Designing a minibinder against a bacterial phosphoesterase

How can a small protein grip a surface that is partly oily and partly charged? This site on a bacterial phosphoesterase is built largely of β-strands, where backbone hydrogen-bonding groups and nonpolar side chains lie among acidic and basic ones. A binder must cover the nonpolar parts while compensating any polar group it takes out of water.

Target sequence: MKSIGVLSDTHGYLDERIFDHFANCDEIWHAGDIGSVEIIGQLQAFKPTRIVYGNIDTPQVRALTHENLHFEVEGFRVWITHIGGAPPRYNPQVMPVLKSNTPDIFVCGHSHILRVIRDKALNNMLYINPGAAGREGFHKFRTLLRFNLHEGLISQMEAIELGKRGVVYND

Starting binder, 74 residues: EERFYHVTVEDEDGRTQEFEFDPEDRKSKRFEYRAGNQRVVVEFDQDDDGDRRVTITFDADDFVFELDLDDFEQ

This is the structural model for those sequences.
Amino acid sequence: MKSIGVLSDTHGYLDERIFDHFANCDEIWHAGDIGSVEIIGQLQAFKPTRIVYGNIDTPQVRALTHENLHFEVEGFRVWITHIGGAPPRYNPQVMPVLKSNTPDIFVCGHSHILRVIRDKALNNMLYINPGAAGREGFHKFRTLLRFNLHEGLISQMEAIELGKRGVVYND
Amino acid sequence: EERFYHVTVEDEDGRTQEFEFDPEDRKSKRFEYRAGNQRVVVEFDQDDDGDRRVTITFDADDFVFELDLDDFEQ
């Protein structure tokens, strides 16, 4: 069994409460728009990580990460990429690959909108967007995901919204 | 400006149950849904730091769920 913590779109801010929420996770997945090399180092020092870069990331961040990650874990084929779109209208660059080589779990970010859904048109592929964990943009909330993988089973799906306490909003 | 967590659970017979949670509601809520041979628990909770959590706990592999946060602030 592996416990997975998923976040995205930190944009240069890594809230310390994330470490508390992910303390019992076995590995961390970051779906891009990291925002700094420092965040990569913090995550790697904390847990085993799988990190893709996003559209706002600098060449230095990109050099330490990947555009796409394809891997297997606990019997699941996983694809992580930053700009995936959302069902039923995936990114045009992603959709042909999803159709021809459908993963069990597809993870993306970019939209800053939390969504977890099984896509029936793609063999019940689990689509995951963890929303945005950082504080940049007009988005009023910050979110994380946790879940368990065990020998082809997914369980204990949790969405965590970081509270406003300790967060500064610019009006 | 109004946002809700939406949870949809579909059982093995294709029947659906929908739950909505107002993230500004500080009260804990727990719902159990029995679908065939599986039990699904949907919980909304807030910890001491004010962080909110929507948890979907299930016993079997063949359920279908959707979890999203409606945000119509555009």

All structures and binding effects here come from computation, and none is an experimental finding. Each mutant is made from, and compared with, the best design so far, called the parent.

1. Problem: In the binder's fifth strand, Arg52 makes a backbone hydrogen bond and a salt bridge with target Glu161. What does Arg52→Tyr do? Solution: The mutation is predicted to be harmless but no real gain, so the parent stays. Tyr52 keeps the backbone bond and packs against Glu161, while binder Leu69 loses its backbone bond to target Leu114. The salt bridge seems dispensable, perhaps because the new packing makes up for it.

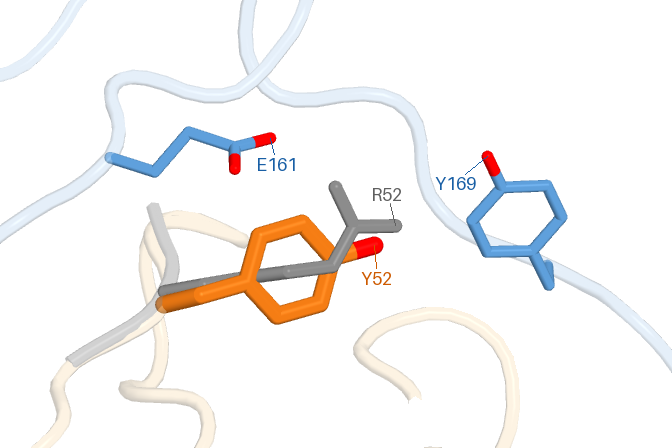
Arg52→Tyr near Glu161 and Tyr169, with the old side chain gray, the new one orange and target residues blue. Throughout, dashed lines are the polar contacts of just the one model drawn; the description keeps to bonds found in a majority of the models.

2. Problem: Binder Val40, in the fourth strand, has no consistent contact with the target. How does Val40→Ala fare? Solution: It is predicted to boost binding, and this mutant becomes the parent. Ala40 also stays off the target, but binder Thr55 now packs against target Gln156, Leu67 meets Ala159, and Phe58 forms a backbone hydrogen bond with Ser155. The effect is presumably indirect: a smaller side chain may let the binder's strands settle differently.

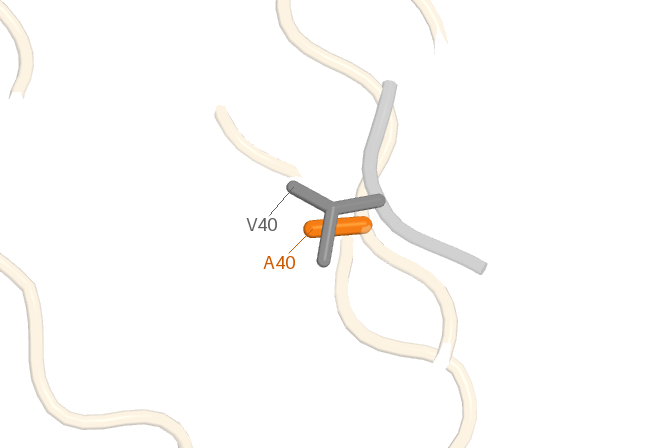
Val40→Ala, with no target residue near enough to draw.

3. Problem: Asp71, in a binder loop, only grazes target His112, Ile113 and Phe141. What follows from Asp71→Tyr? Solution: The mutation is predicted to be helpful and joins Ala40 in the new parent. Tyr71 makes no lasting target contact, and packing against target Arg118 passes from binder Val64 to Phe65. These contacts do not clearly explain the gain.

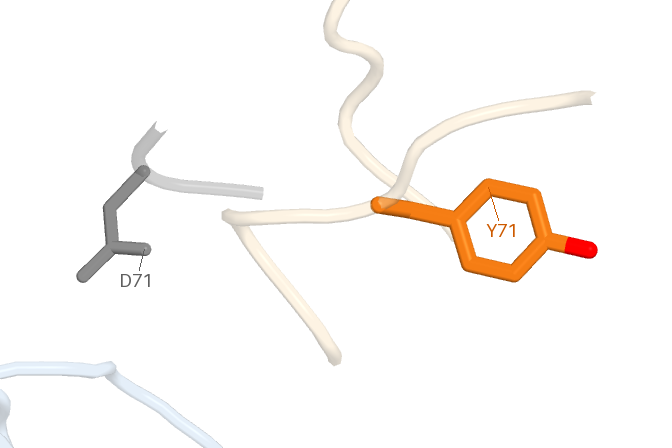
Asp71→Tyr, with the old binder laid onto the new pose and no target residue close enough to draw.

4. Problem: Thr57, in the binder's fifth strand, hydrogen-bonds to target Gln156. What happens with another small polar residue, in Thr57→Asn? Solution: This is predicted to diminish binding sharply. Asn57 keeps the hydrogen bond and packs against Gln156, but the binder loses Thr55's packing there, Phe58's backbone bond to Ser155 and Asp62's salt bridge to Arg118. Threonine branches at its β-carbon and favors strands more than asparagine does, so it may hold this stretch in shape.

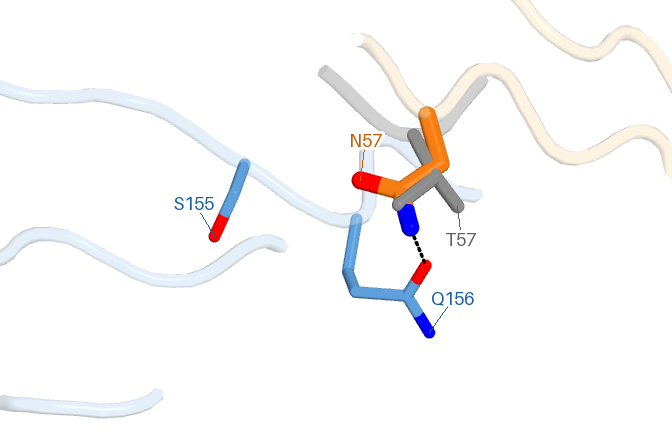
Thr57→Asn beside target Ser155 and Gln156.

5. Problem: Next door, binder Ile56 pairs its backbone with target Met157. What is the effect of removing one carbon, in Ile56→Val? Solution: The mutation is predicted to be harmful, and the parent stands. The backbone bond survives, but binder Leu67 stops packing against target Val116 and the Asp62–Arg118 salt bridge goes. Isoleucine's extra bulk may support neighboring binder residues that reach the target.

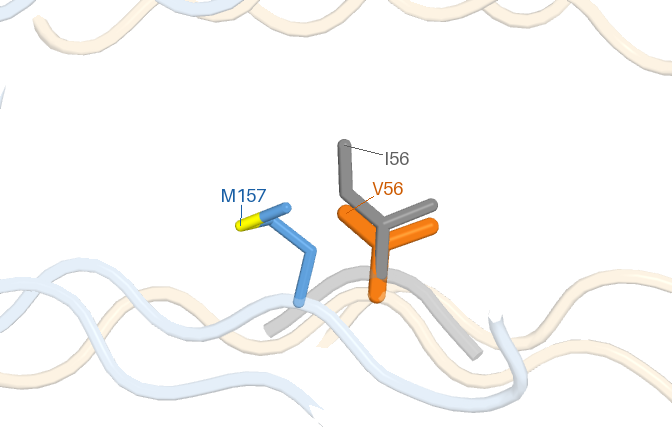
Ile56→Val beside target Met157.

6. Problem: In the parent's sixth strand, Asp68 lies in light contact with target Leu114 and Arg115. Where does Asp68→Thr lead? Solution: Predicted binding is about unchanged, and the mutation is not carried forward. Thr68 packs against Arg115. Nearby contacts reshuffle: binder Phe65 leaves target Arg118 and packs against Ile154, while Glu66 bonds to the Arg118 backbone. Gains and losses appear to balance, so a negative charge seems unnecessary here.

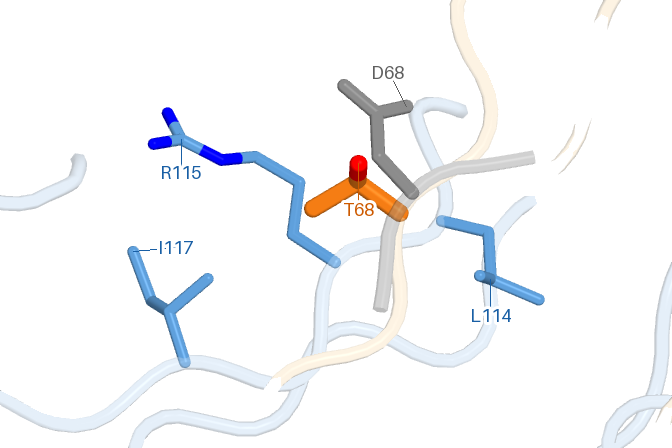
Asp68→Thr with target Leu114, Arg115 and Ile117.

7. Problem: Binder Leu67, also in the sixth strand, rests against target Leu114, Val116 and Ala159 and makes a backbone hydrogen bond with Val116. How does the interface respond to Leu67→Gln? Solution: The change is predicted to be severely harmful. No reliable bound arrangement emerges, so new contacts cannot be described. A likely cause is that glutamine's amide would give up water to enter a patch whose side chains offer it no hydrogen bonds.

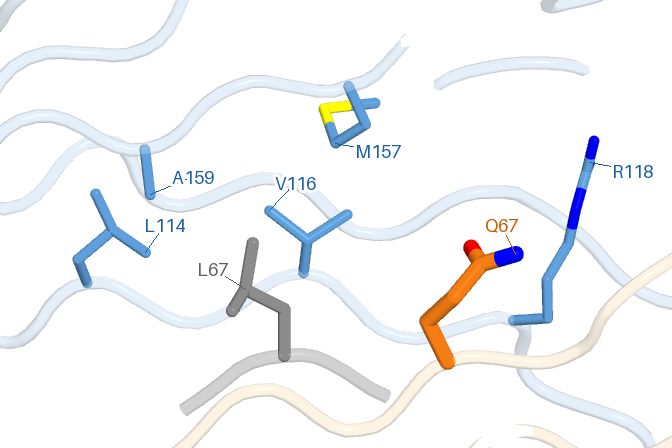
Leu67→Gln laid onto the earlier design's pose, with target Leu114, Val116, Arg118, Met157 and Ala159.

8. Problem: In the same binder strand, Phe65 packs against target Val116, Arg118, Leu126 and Met157, and its backbone bonds to Arg118. What does Phe65→Asp bring? Solution: It is predicted to diminish binding greatly. Asp65 retains the backbone bond and forms a salt bridge with target Lys120, but the ring's packing is gone, as is the Phe58–Ser155 backbone bond. An ion pair apparently cannot repay the loss of a large side chain covering this mostly nonpolar patch.

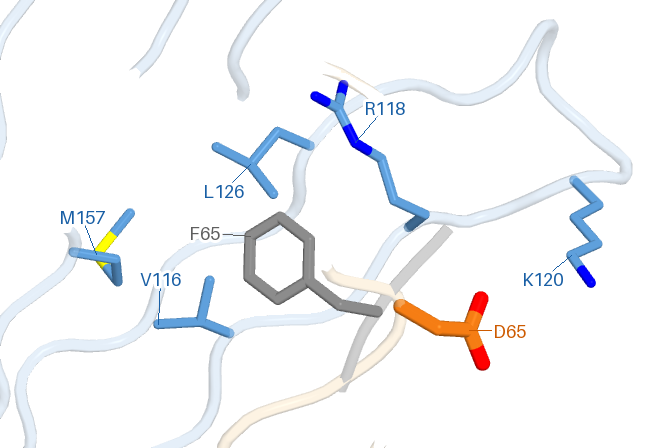
Phe65→Asp among target Val116, Arg118, Lys120, Leu126 and Met157.

9. Problem: Val54, in the binder's fifth strand, meets target Ala159 through a backbone hydrogen bond. What should we expect of Val54→Ala? Solution: The smaller residue is predicted to be very harmful. Its backbone bond remains, yet binder Phe65 and Asp62 lose side-chain contacts with target Arg118, and Leu67 comes away from Val116. As with Ile56, a branched side chain probably steadies the strand and its neighbors, even though the direct contact uses the backbone.

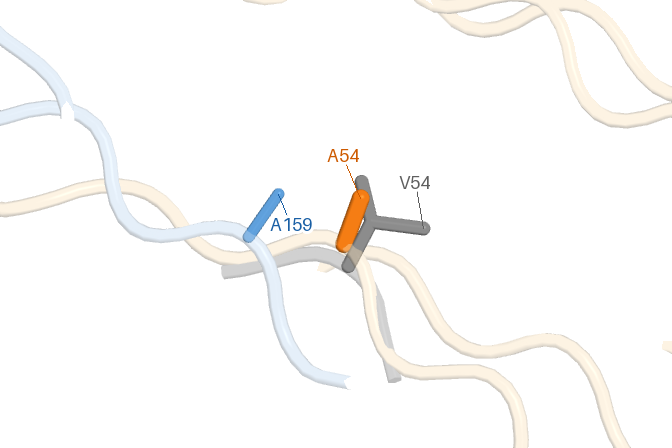
Val54→Ala beside target Ala159.

10. Problem: Arg3, in a loop near the binder's N-terminus, packs against target Phe141 and forms a salt bridge with Glu161. What comes of Arg3→Leu? Solution: The mutation is predicted to diminish binding substantially. Leu3 still packs against Phe141 but cannot make the salt bridge, and the Asp62–Arg118 and Leu69–Ala159 contacts also disappear. This suggests that packing alone is insufficient here and that the positive charge matters.

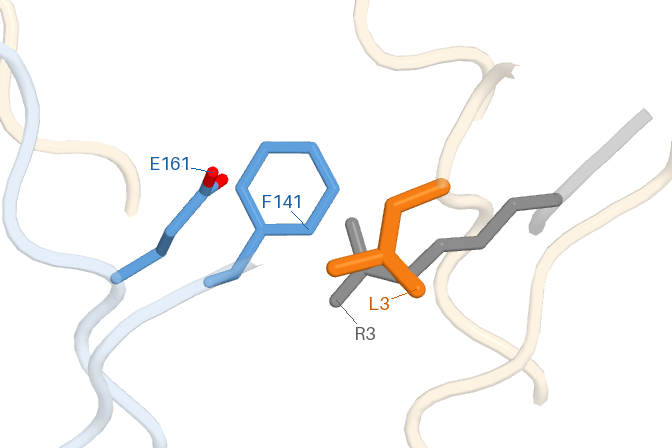
Arg3→Leu with target Phe141 and Glu161.

11. Problem: Return to binder Phe65 and its contacts with target Val116, Arg118, Leu126 and Met157. What if the replacement is nonpolar, as in Phe65→Leu? Solution: This too is predicted to be strongly harmful. Leu65 only brushes Val116, Ile117, Arg118 and Met157, and the backbone bond to Arg118 is lost. Taken with the aspartate mutant, this implies that the patch needs the size or flat shape of the ring as well as its nonpolar character.

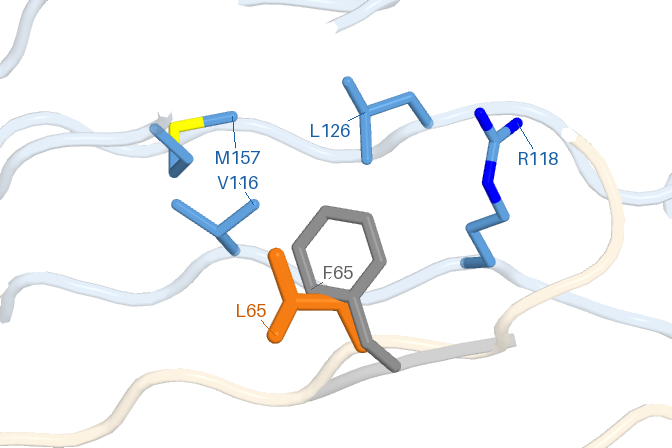
Phe65→Leu among target Val116, Arg118, Leu126 and Met157.

12. Problem: Tyr5, in the binder's first strand, packs against target Glu161 and hydrogen-bonds to it. What is the result of removing its hydroxyl, in Tyr5→Phe? Solution: The mutation is predicted to diminish binding markedly. Phe5 packs against Ala159 and Glu161 without the hydrogen bond, and binder Asp62 and Phe65 lose their hold on target Arg118. The hydroxyl probably gives the Glu161 carboxylate a polar partner and helps position the binder.

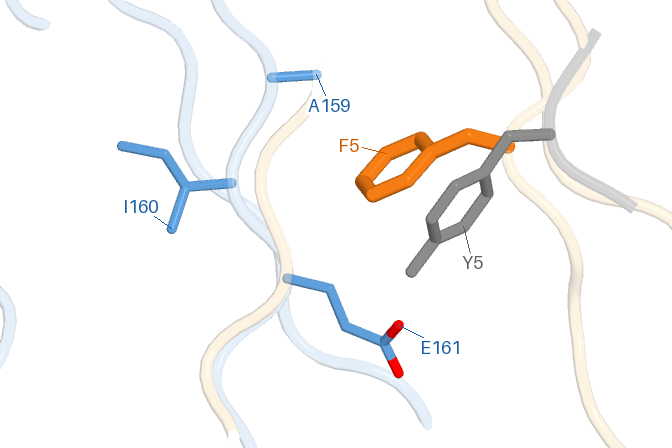
Tyr5→Phe with target Ala159, Ile160 and Glu161.

13. Problem: Asp51, in the binder's fifth strand, packs against target Arg17, His21 and Leu162. It also forms a salt bridge with Arg17 and hydrogen bonds to His21 and the Gly163 backbone. How does Asp51→Phe turn out? Solution: It is predicted to be extremely harmful, and the model finds no trustworthy placement for the binder. A phenyl ring can reproduce none of those polar bonds and may be too bulky for the space.

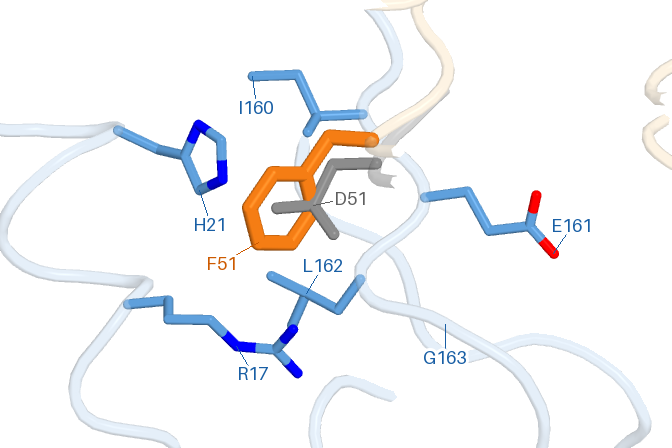
Asp51→Phe near target Arg17, His21, Leu162 and Gly163.

14. Problem: Consider again binder Arg3, which touches target Phe141 and pairs with Glu161. What does reversing its charge with Arg3→Glu do? Solution: The reversal is predicted to diminish binding steeply. Glu3 keeps the Phe141 packing, but the salt bridge is gone, along with the Thr55–Gln156, Phe58–Ser155 and Asp62–Arg118 contacts. Repulsion from Glu161 may contribute, though the leucine mutant suggests that losing the positive charge is enough.

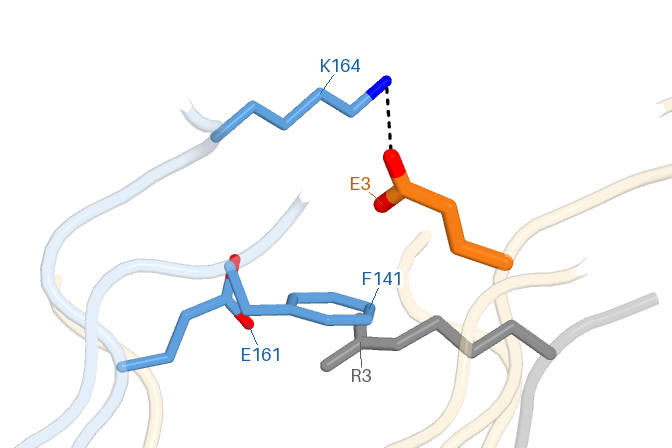
Arg3→Glu with target Phe141, Glu161 and Lys164.

15. Problem: Aspartate has a shorter reach than glutamate. With binder Arg3 against target Phe141 and Glu161 in the parent, what is the effect of Arg3→Asp? Solution: The mutation is predicted to be highly harmful. Asp3 finds a salt bridge with target Lys140 but gives up both original contacts. Every replacement tried here loses the Glu161 salt bridge, which points to that pairing as the important one.

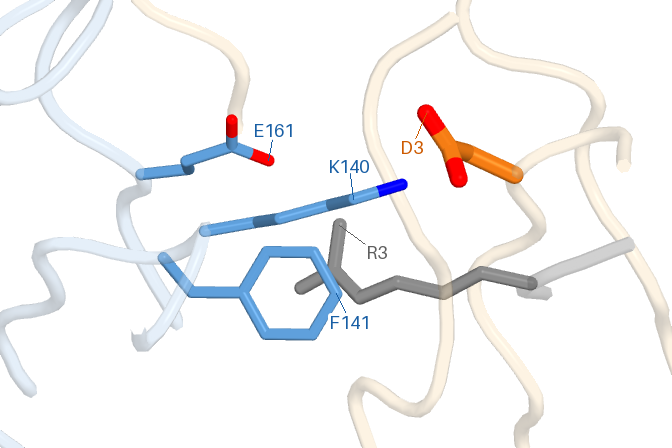
Arg3→Asp with target Lys140, Phe141 and Glu161.

The best design overall is mutant 3, which carries Val40→Ala and Asp71→Tyr and is predicted to bind far better than the start, with a confidently modelled interface.

Final sequence: EERFYHVTVEDEDGRTQEFEFDPEDRKSKRFEYRAGNQRAVVEFDQDDDGDRRVTITFDADDFVFELDLDYFEQ

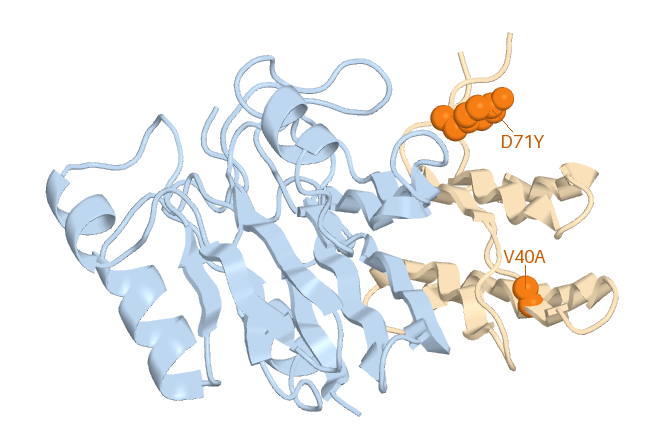
The final complex, with the target pale blue, the binder pale orange and side chains that differ from the start as orange spheres.

What, then, does this target want? The predictions favor a binder whose fifth strand pairs backbone to backbone with target Ser155 through Glu161, supported by β-branched Val54, Ile56 and Thr57. In the sixth strand, they favor a large aromatic ring at binder position 65 and a nonpolar side chain such as leucine at 67, covering the patch around target Val116.

The polar contacts they favor are specific: binder Arg3's positive charge and Tyr5's hydroxyl for target Glu161, and a small acidic residue at binder position 51 for Arg17, His21 and the Gly163 backbone. Binder positions 52 and 68 tolerate the changes tried, while the predicted gains come from Ala40 and Tyr71, neither of which keeps contact with the target.

The models argue against trimming the branched strand residues, putting smaller or polar side chains on the nonpolar patch, and giving up the polar groups at positions 3, 5 and 51, even when a new salt bridge appears in exchange.